A histidine on a β-strand is the landmark of this site on a polysaccharide lyase from Pseudomonas. To one side of it lie leucines and an isoleucine, and to the other a loop carrying a proline and glutamates. The binding predictions that follow, structures and outcomes alike, come from computation rather than measurement.

The target's sequence: MTDIKDFEPDESELHATTGEMVGLAIPMRQGLALHFESTFLYRSAIHVYASMEGPEPAILSKVEFTLAEANLPSGTYTLPSDKIKNVLYAIWWRGDGASKTYYAKSGQFVLINRWSELYLAGNFKFETDAVDNTAYSVTINKFELRGDY

The starting minibinder, 66 residues long: GYDFYRVQLPSYNDRADVPPGVLVIIAFRRDDDGRWSMRVYEEPAPPDADADDALAAVARFKARHP

Here is the predicted structure of the unmutated complex.
Amino acid sequence: MTDIKDFEPDESELHATTGEMVGLAIPMRQGLALHFESTFLYRSAIHVYASMEGPEPAILSKVEFTLAEANLPSGTYTLPSDKIKNVLYAIWWRGDGASKTYYAKSGQFVLINRWSELYLAGNFKFETDAVDNTAYSVTINKFELRGDY
Amino acid sequence: GYDFYRVQLPSYNDRADVPPGVLVIIAFRRDDDGRWSMRVYEEPAPPDADADDALAAVARFKARHP
């Protein structure tokens, strides 16, 4: 059982922010790649949540990650990492009763963090384990959050 | 402009009638009546085009269709 609230940020902790996150999710066996361009972008000091409607036939898709600490240094991190946790791609296909979440099993995360300005940016790429015989290679070639929260 | 995109990379062109070195962009827009409409666009790309090549192709497509 899954409802739409699984794709909603927890508003008591996350705040809408400005910026962008752009990427591509490529199924590792066959199928069309799914372009990702966030239309909803939320953050806290450590958590980033980005989502969009679609792309059809998916209803919703999202990308999330969590920093271990708000002042995590800028740099390149090998995924999975105890410093950048829960890097994931999720998608809810039309007609499915539940969304599917794909956690990073390998990859690289390039972080730019100017904590005093609440500024986060960078790029990351990861490969996931299979869920229901599908795995993804996800490339976020650009993200930038210009937070005021 | 368009609301979202799907992409077929050249390495996924397994049909005999699709030439190698073609990246396919499928662009979707919601019509005034609430239905999805789409346009298929072919872009030259190397046969080994990767995600970065595909993202660049979508960005160029978006610039031509604001």

The binder's first strand pairs with the target's backbone at Ala33 and at that histidine, His35, while its helix lies across the neighbouring strands. Edits are always to the binder, and target residues are identified as such.

What happens with Arg6→Lys + Ala51→Phe + Val58→Phe? The candidate is predicted to bind far more weakly than the start, and no reliable complex emerges. Arg6 lay against target Leu32 and Leu34, while the helix residues Ala51 and Val58 met target Thr139 and His35. Aromatic rings may be too bulky for those helix positions.

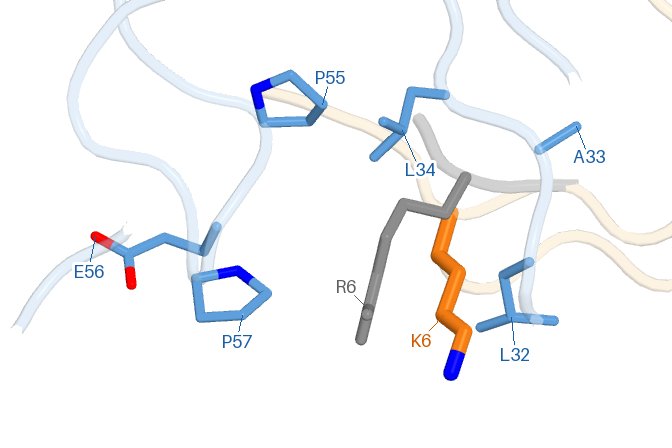
Arg6→Lys near target Leu32, Leu34 and Glu56, with the old side chain gray, the new one orange and the target's residues blue. Each close-up shows one of several predicted models, with close polar atoms joined by dashes; the description keeps to bonds found in a majority of the models.

How does Arg6→Pro + Ala54→Asp + Leu55→Phe fare? It is a much poorer predicted binder, with no trustworthy placement. Proline lacks the backbone NH a strand normally uses, aspartate brings charge near target Leu24, and phenylalanine may overfill Leu55's place against target Gly23, Leu24 and Asn141.

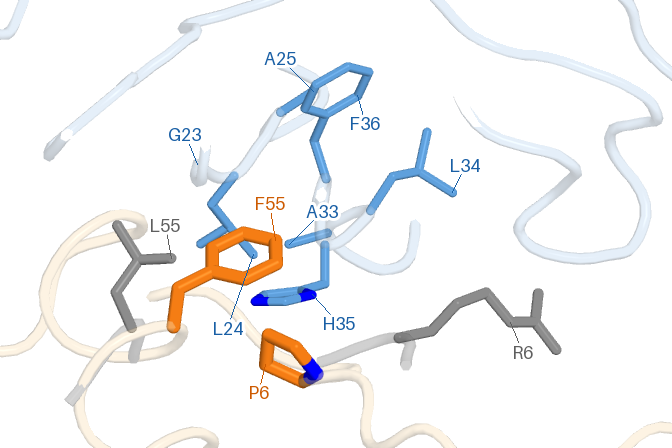
Leu55→Phe and Arg6→Pro, with target Gly23, Leu24, Ala33 and Leu34.

What about Tyr12→Asp + Val40→Ala + Ala51→Pro? By the model, this is far less likely to bind. The loop residue Tyr12 covered target Ile26 and hydrogen-bonded to the backbone of target Pro27, whereas aspartate only grazes target Gly31. Pro51 reaches target Ile26 and Thr139, and position 40 stays off the interface. Losing the ring on a hydrophobic patch is a plausible cost.

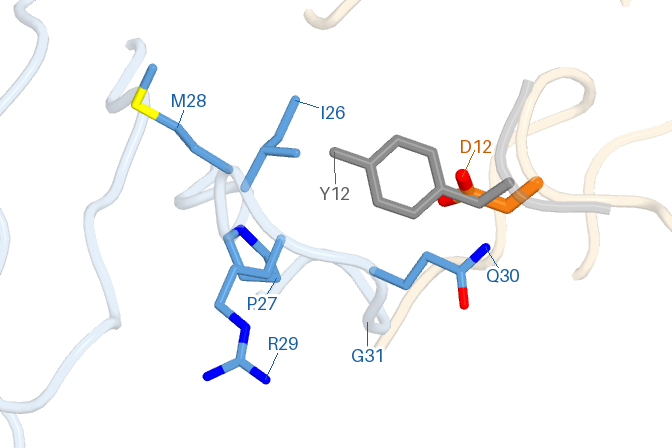
Tyr12→Asp, with target Ile26, Pro27 and Gly31.

Where does Arg6→Gly + Asn13→Phe + Asp14→Pro lead? It is predicted to bind better and becomes the running best. Gly6 gives up arginine's packing and its hydrogen bond to the backbone of target Glu56, but Phe4 now reaches target Leu34 and Phe28 meets target Pro55. In the loop, Phe13 finds target Met28, where asparagine had no lasting contact; Pro14 has no steady partner. Removing arginine may let its neighbours settle closer, though no edit can be credited alone.

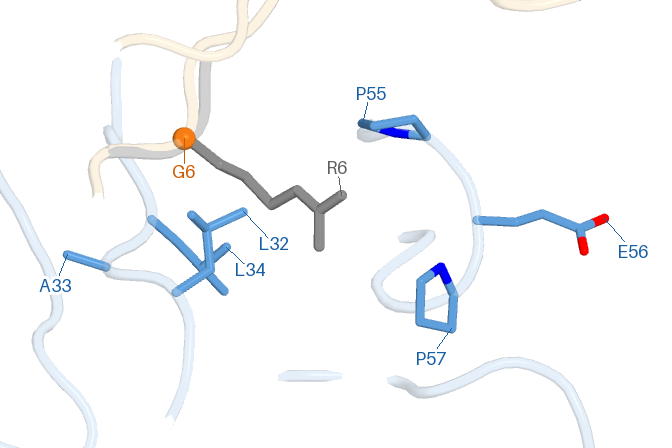
Arg6→Gly, with target Leu32, Ala33, Leu34 and Glu56.

What does Asp3→Trp + Phe4→Tyr + Tyr12→Phe + Leu55→Met do? The candidate is far inferior by the score and has no dependable binding position. Phe4 sat among target Leu34, Met52, Gly54 and Pro55, where an added hydroxyl may not fit. Tryptophan also adds bulk near target Met52, and the residues facing target Ile26 and Leu24 both change.

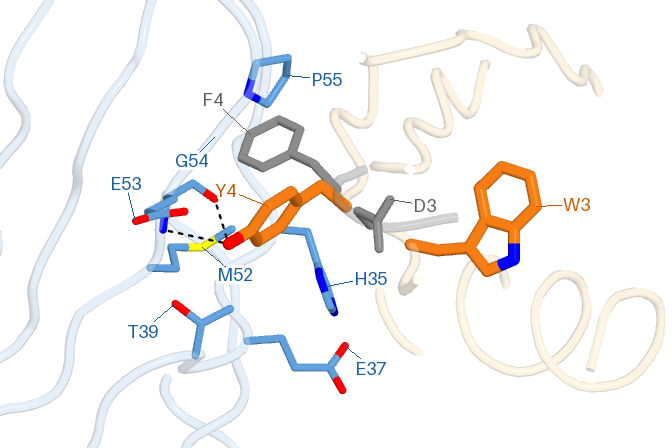
Phe4→Tyr and Asp3→Trp, with target Met52, Gly54 and Pro55.

How about Tyr5→Arg + Leu9→Phe + Lys62→Tyr? Predicted binding is much worse, and the model cannot place the binder. Tyr5 both paired with the backbone of target His35 and packed against that residue, Leu9 touched target Ile26, and Lys62 formed a salt bridge with target Glu37. An uncharged tyrosine cannot supply that bridge.

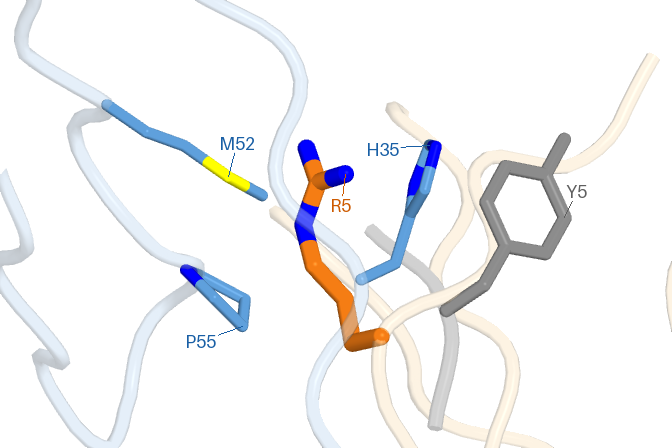
Tyr5→Arg, with target His35, Met52 and Pro55.

What follows from Phe4→Tyr + Asp52→Leu + Leu55→Phe? This is a far poorer predicted binder, lacking a credible complex. Asp52 only brushed target Thr139, so suspicion falls more on the enlarged side chains at positions 4 and 55, both closely packed before.

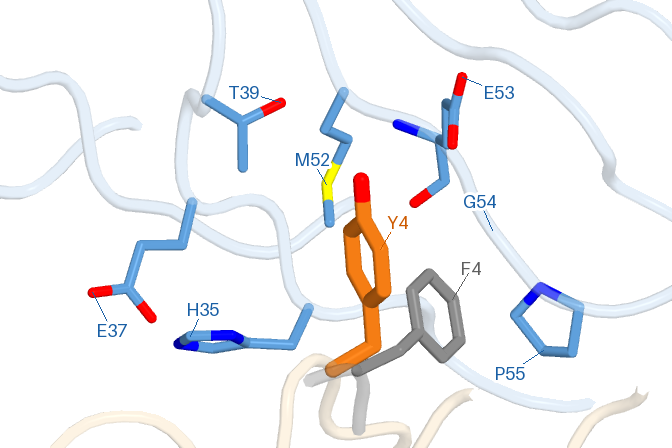
Phe4→Tyr, with target His35, Met52, Gly54 and Pro55.

What comes of Tyr5→Phe + Phe28→Leu + Ala54→Arg? It is much less likely to bind, by the model, which settles on no arrangement. Position 5 keeps a ring for target His35, but position 28 loses the ring that met target Pro55, and a long, charged arginine arrives near target Leu24.

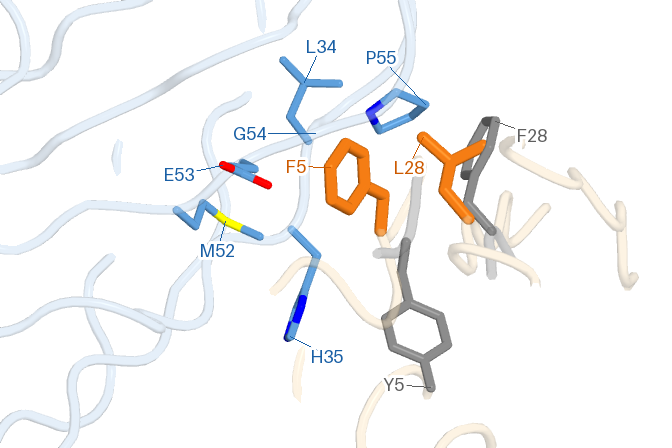
Tyr5→Phe and Phe28→Leu, with target His35 and Pro55.

And Ile26→Gly + Ala51→Tyr + Lys62→Asn? The candidate is predicted to bind far more weakly, with its position unresolved. Glycine removes the side chain that met target Leu32 and may loosen the binder's second strand. Tyrosine could crowd target Thr139, and asparagine has no charge to offer target Glu37.

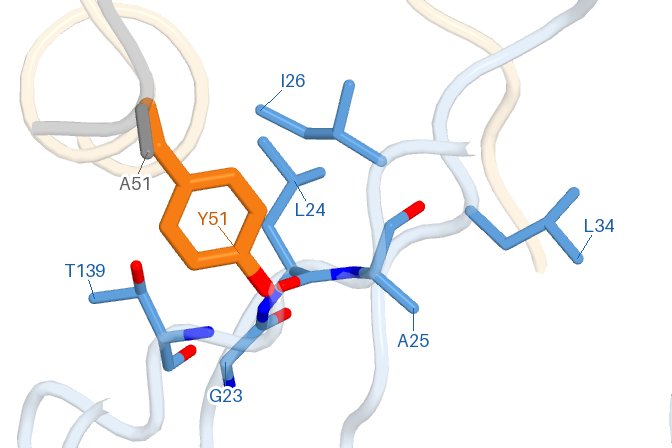
Ala51→Tyr, with target Leu24, Ile26 and Thr139.

What is the effect of Ser11→Lys + Val24→Ile + Phe28→His? It is superior by the score, and these edits are carried forward. His28 rests on target Pro55 as phenylalanine did, and positions 11 and 24 have no steady target contact before or after. The contacts do not explain the gain.

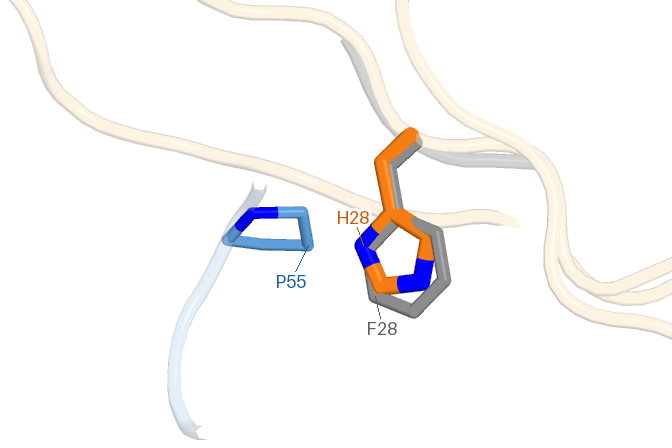
Phe28→His beside target Pro55.

How does Gln8→Ser + Ile26→Lys + Arg30→Val compare? It is predicted to bind worse than the running best. Serine scarcely reaches target Leu32, on which Gln8 packed, though Lys26 keeps its own contact there. Valine loses Arg30's salt bridge to target Glu53, a likely cost that Phe13's new contacts with target Pro27 and Arg29 apparently do not repay.

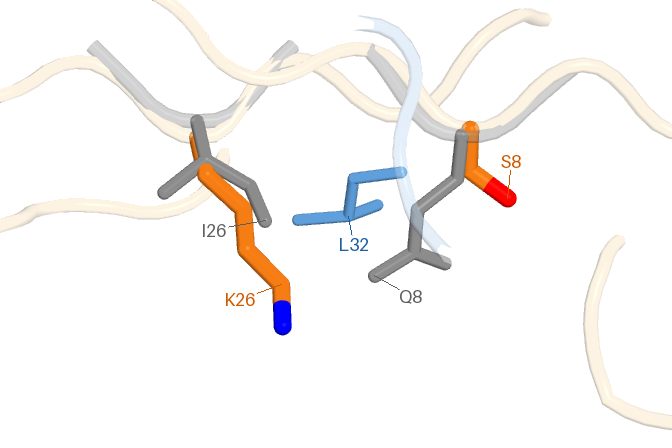
Ile26→Lys and Gln8→Ser beside target Leu32.

What should we expect of Phe4→Tyr + Tyr12→Val + Leu55→Thr? The candidate is far inferior by the score, and no convincing complex forms. Alongside another tyrosine at position 4, short branched side chains replace Tyr12, which covered target Ile26 and Met28, and Leu55, which spanned target Gly23, Leu24, Thr139 and Asn141. They probably leave gaps.

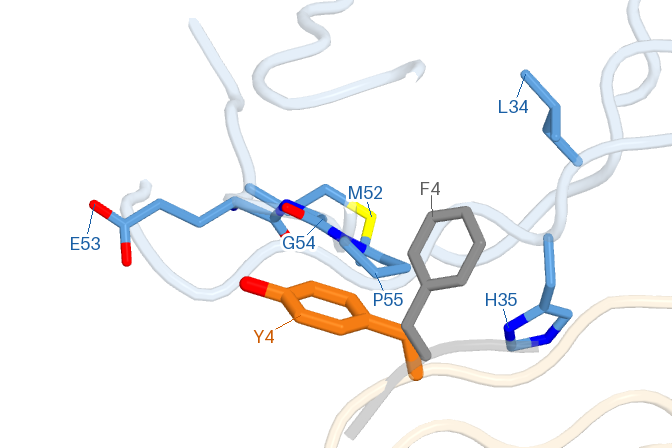
Phe4→Tyr, with target Leu34, Met52, Gly54 and Pro55.

What happens with Val7→Leu + Tyr12→Asp + His28→Phe + Val58→Leu? It is predicted to bind much worse. Leu7 keeps the backbone pairing with target Ala33 and adds contact with target Leu24, Leu58 still meets target His35, and position 28 shifts from target Pro55 to Glu56. Asp12 abandons target Ile26 and Met28, echoing the earlier loss with aspartate here.

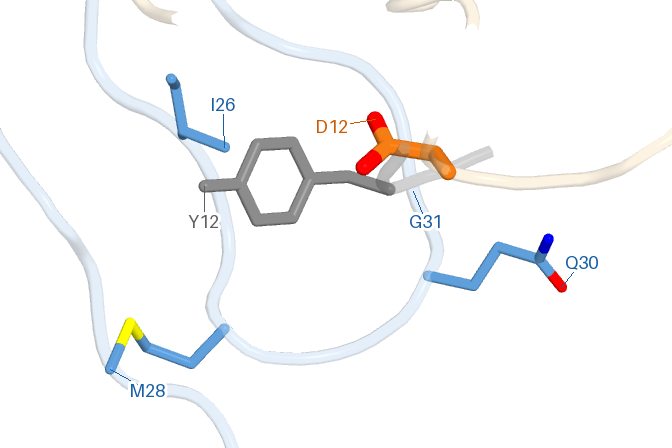
Tyr12→Asp, with target Ile26, Met28, Gln30 and Gly31.

How does Val7→Trp + Trp36→Tyr + Leu55→Ser do? The model finds it far less likely to bind and gives no reliable placement. Tryptophan may crowd the strand pairing at target Ala33, while serine strips away most of Leu55's hydrophobic surface. Tyrosine also offers a smaller face than Trp36 laid against target Glu53, Gly54 and Pro55.

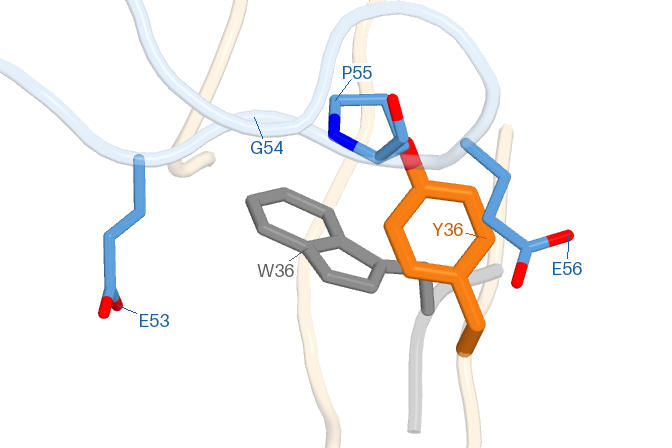
Trp36→Tyr, with target Glu53, Gly54, Pro55 and Glu56.

What about Val7→Leu + Trp36→Arg + Ala51→Tyr? This is a much poorer predicted binder, with no well-defined complex. Arginine might seem suited to the target's acidic loop, but it gives up tryptophan's broad ring. Tyr51 again puts bulk where alanine just fitted beside target Leu24, Ile26 and Thr139.

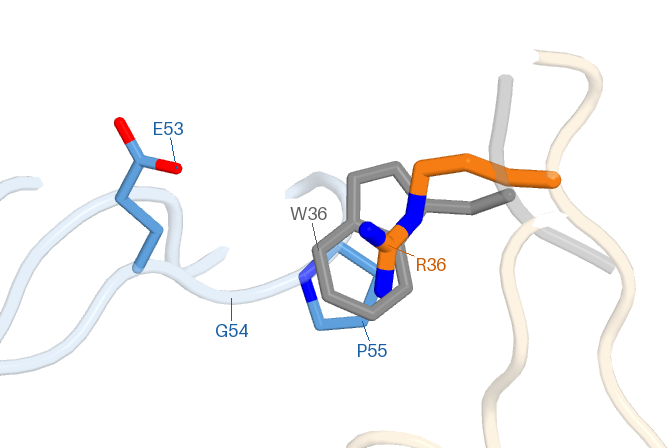
Trp36→Arg, with target Glu53, Gly54 and Pro55.

Where does Phe4→Asn + Gln8→Glu + Arg15→Asp + Val40→Thr take us? It is predicted to bind more tightly and becomes the running best. Asn4 gives up much of phenylalanine's packing, but stays on target Pro55 and hydrogen-bonds to the backbone of target Glu56, a residue that His28 and Trp36 now also engage. Asp15 hydrogen-bonds to target Gln30, where arginine had no lasting partner. Glu8 only skims target Leu32, and Thr40 stays clear. The new polar contacts may together outweigh the lost packing.

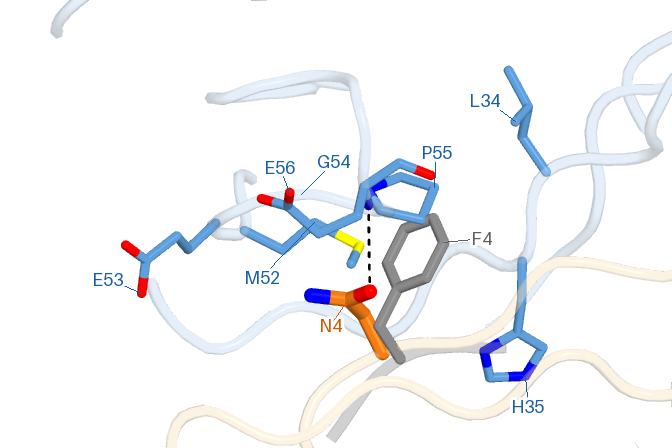
Phe4→Asn, with target Leu34, Met52, Pro55 and Glu56.

What does Glu8→Gln + Asp15→Asn + Ile26→Met change? Predicted binding is about the same, and the running best stays. Met26 packs against target Leu32 as isoleucine did, and position 8 remains marginal. Asn15 loses the hydrogen bonds to target Gln30, which suggests they are dispensable, unless another edit compensates.

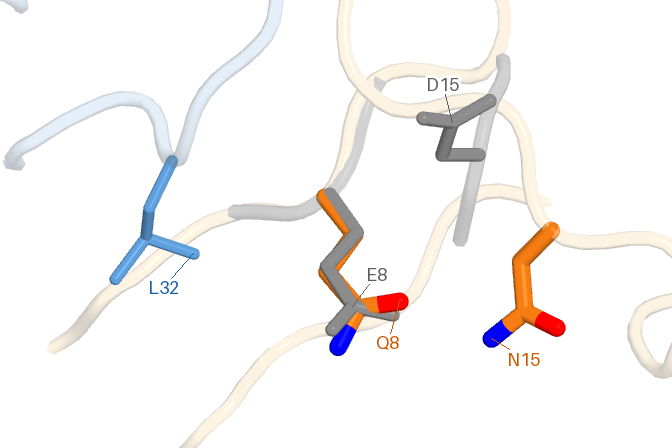
Asp15→Asn and Glu8→Gln, with target Leu32.

How does Tyr5→Glu + Glu8→Asp + Tyr12→Trp + Phe13→Leu fare? It is predicted to bind far more weakly, without a dependable docking position. Glutamate removes the ring beside target His35, tryptophan enlarges the one on target Ile26, and leucine replaces the one lying over target Gln30, Gly31 and Leu32. Any of these could be responsible.

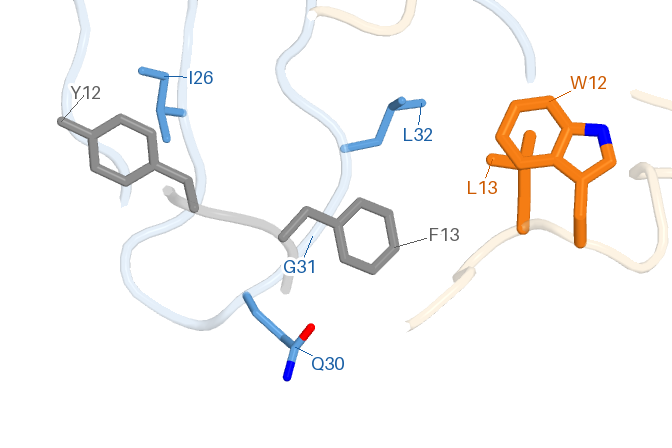
Tyr12→Trp and Phe13→Leu, with target Ile26, Gln30, Gly31 and Leu32.

What follows from Tyr5→Gln + Pro14→Lys + Asp15→Asn? The candidate is far inferior by the score, and its placement is uncertain. Asn15 was tolerated before, which points toward losing either Tyr5's ring at target His35 or Pro14, which rested on target Gln30 and may stiffen the loop.

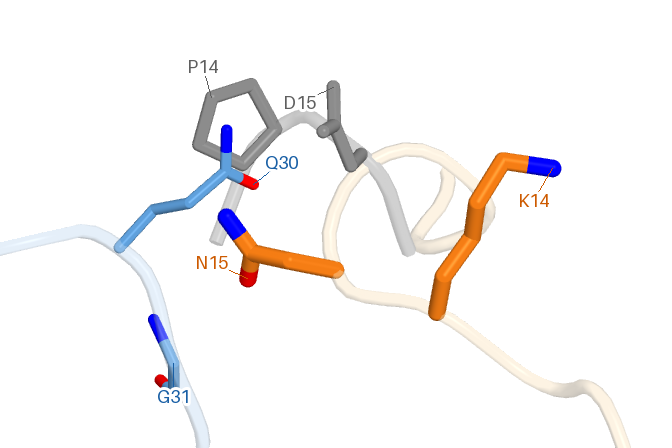
Asp15→Asn and Pro14→Lys, with target Gln30 and Gly31.

The best design overall is therefore the one completed by Phe4→Asn + Gln8→Glu + Arg15→Asp + Val40→Thr, which also carries Arg6→Gly + Asn13→Phe + Asp14→Pro and Ser11→Lys + Val24→Ile + Phe28→His. It is predicted to bind far better than the start, with a confidently modelled interface.

Its sequence: GYDNYGVELPKYFPDADVPPGVLIIIAHRRDDDGRWSMRTYEEPAPPDADADDALAAVARFKARHP

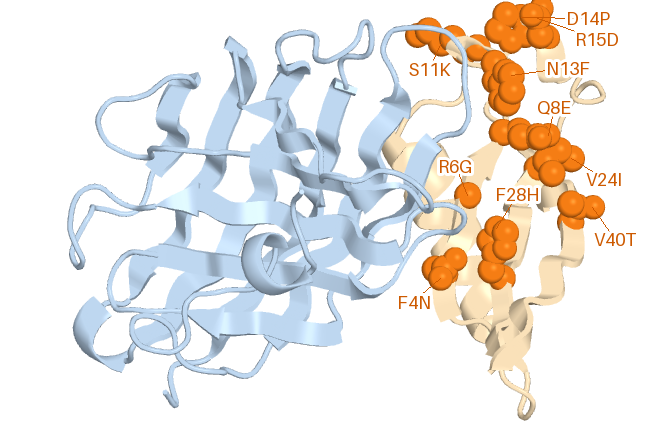
The whole final complex, with the target pale blue, the binder pale orange and the side chains that differ from the start as orange spheres.

So what does this target want? Since edits always come in groups, each preference is an inference. The predictions favor a strand paired with target Ala33 and His35 through Val7 and Tyr5, with glycine between them, and Leu9 and Tyr12 covering target Ile26. On the helix they favor a small Ala51, Leu55 against target Gly23 and Leu24, and Val58 beside target His35. Positive charges at Arg30 and Lys62 answer target Glu53 and Glu37. Asn4, His28 and Trp36 suit the target's Pro55 and Glu56 loop, while Phe13 and Pro14 lie along target Gln30. Positions 8 and 15 appear to accept either an acid or its amide, and position 26 either isoleucine or methionine.

The predictions argue against tyrosine at position 4, aromatic bulk at 51, and giving up the salt bridges. They also favor leaving Tyr5, Val7, Tyr12, Trp36 and Leu55 alone, since every candidate that replaces one of them is a far poorer predicted binder.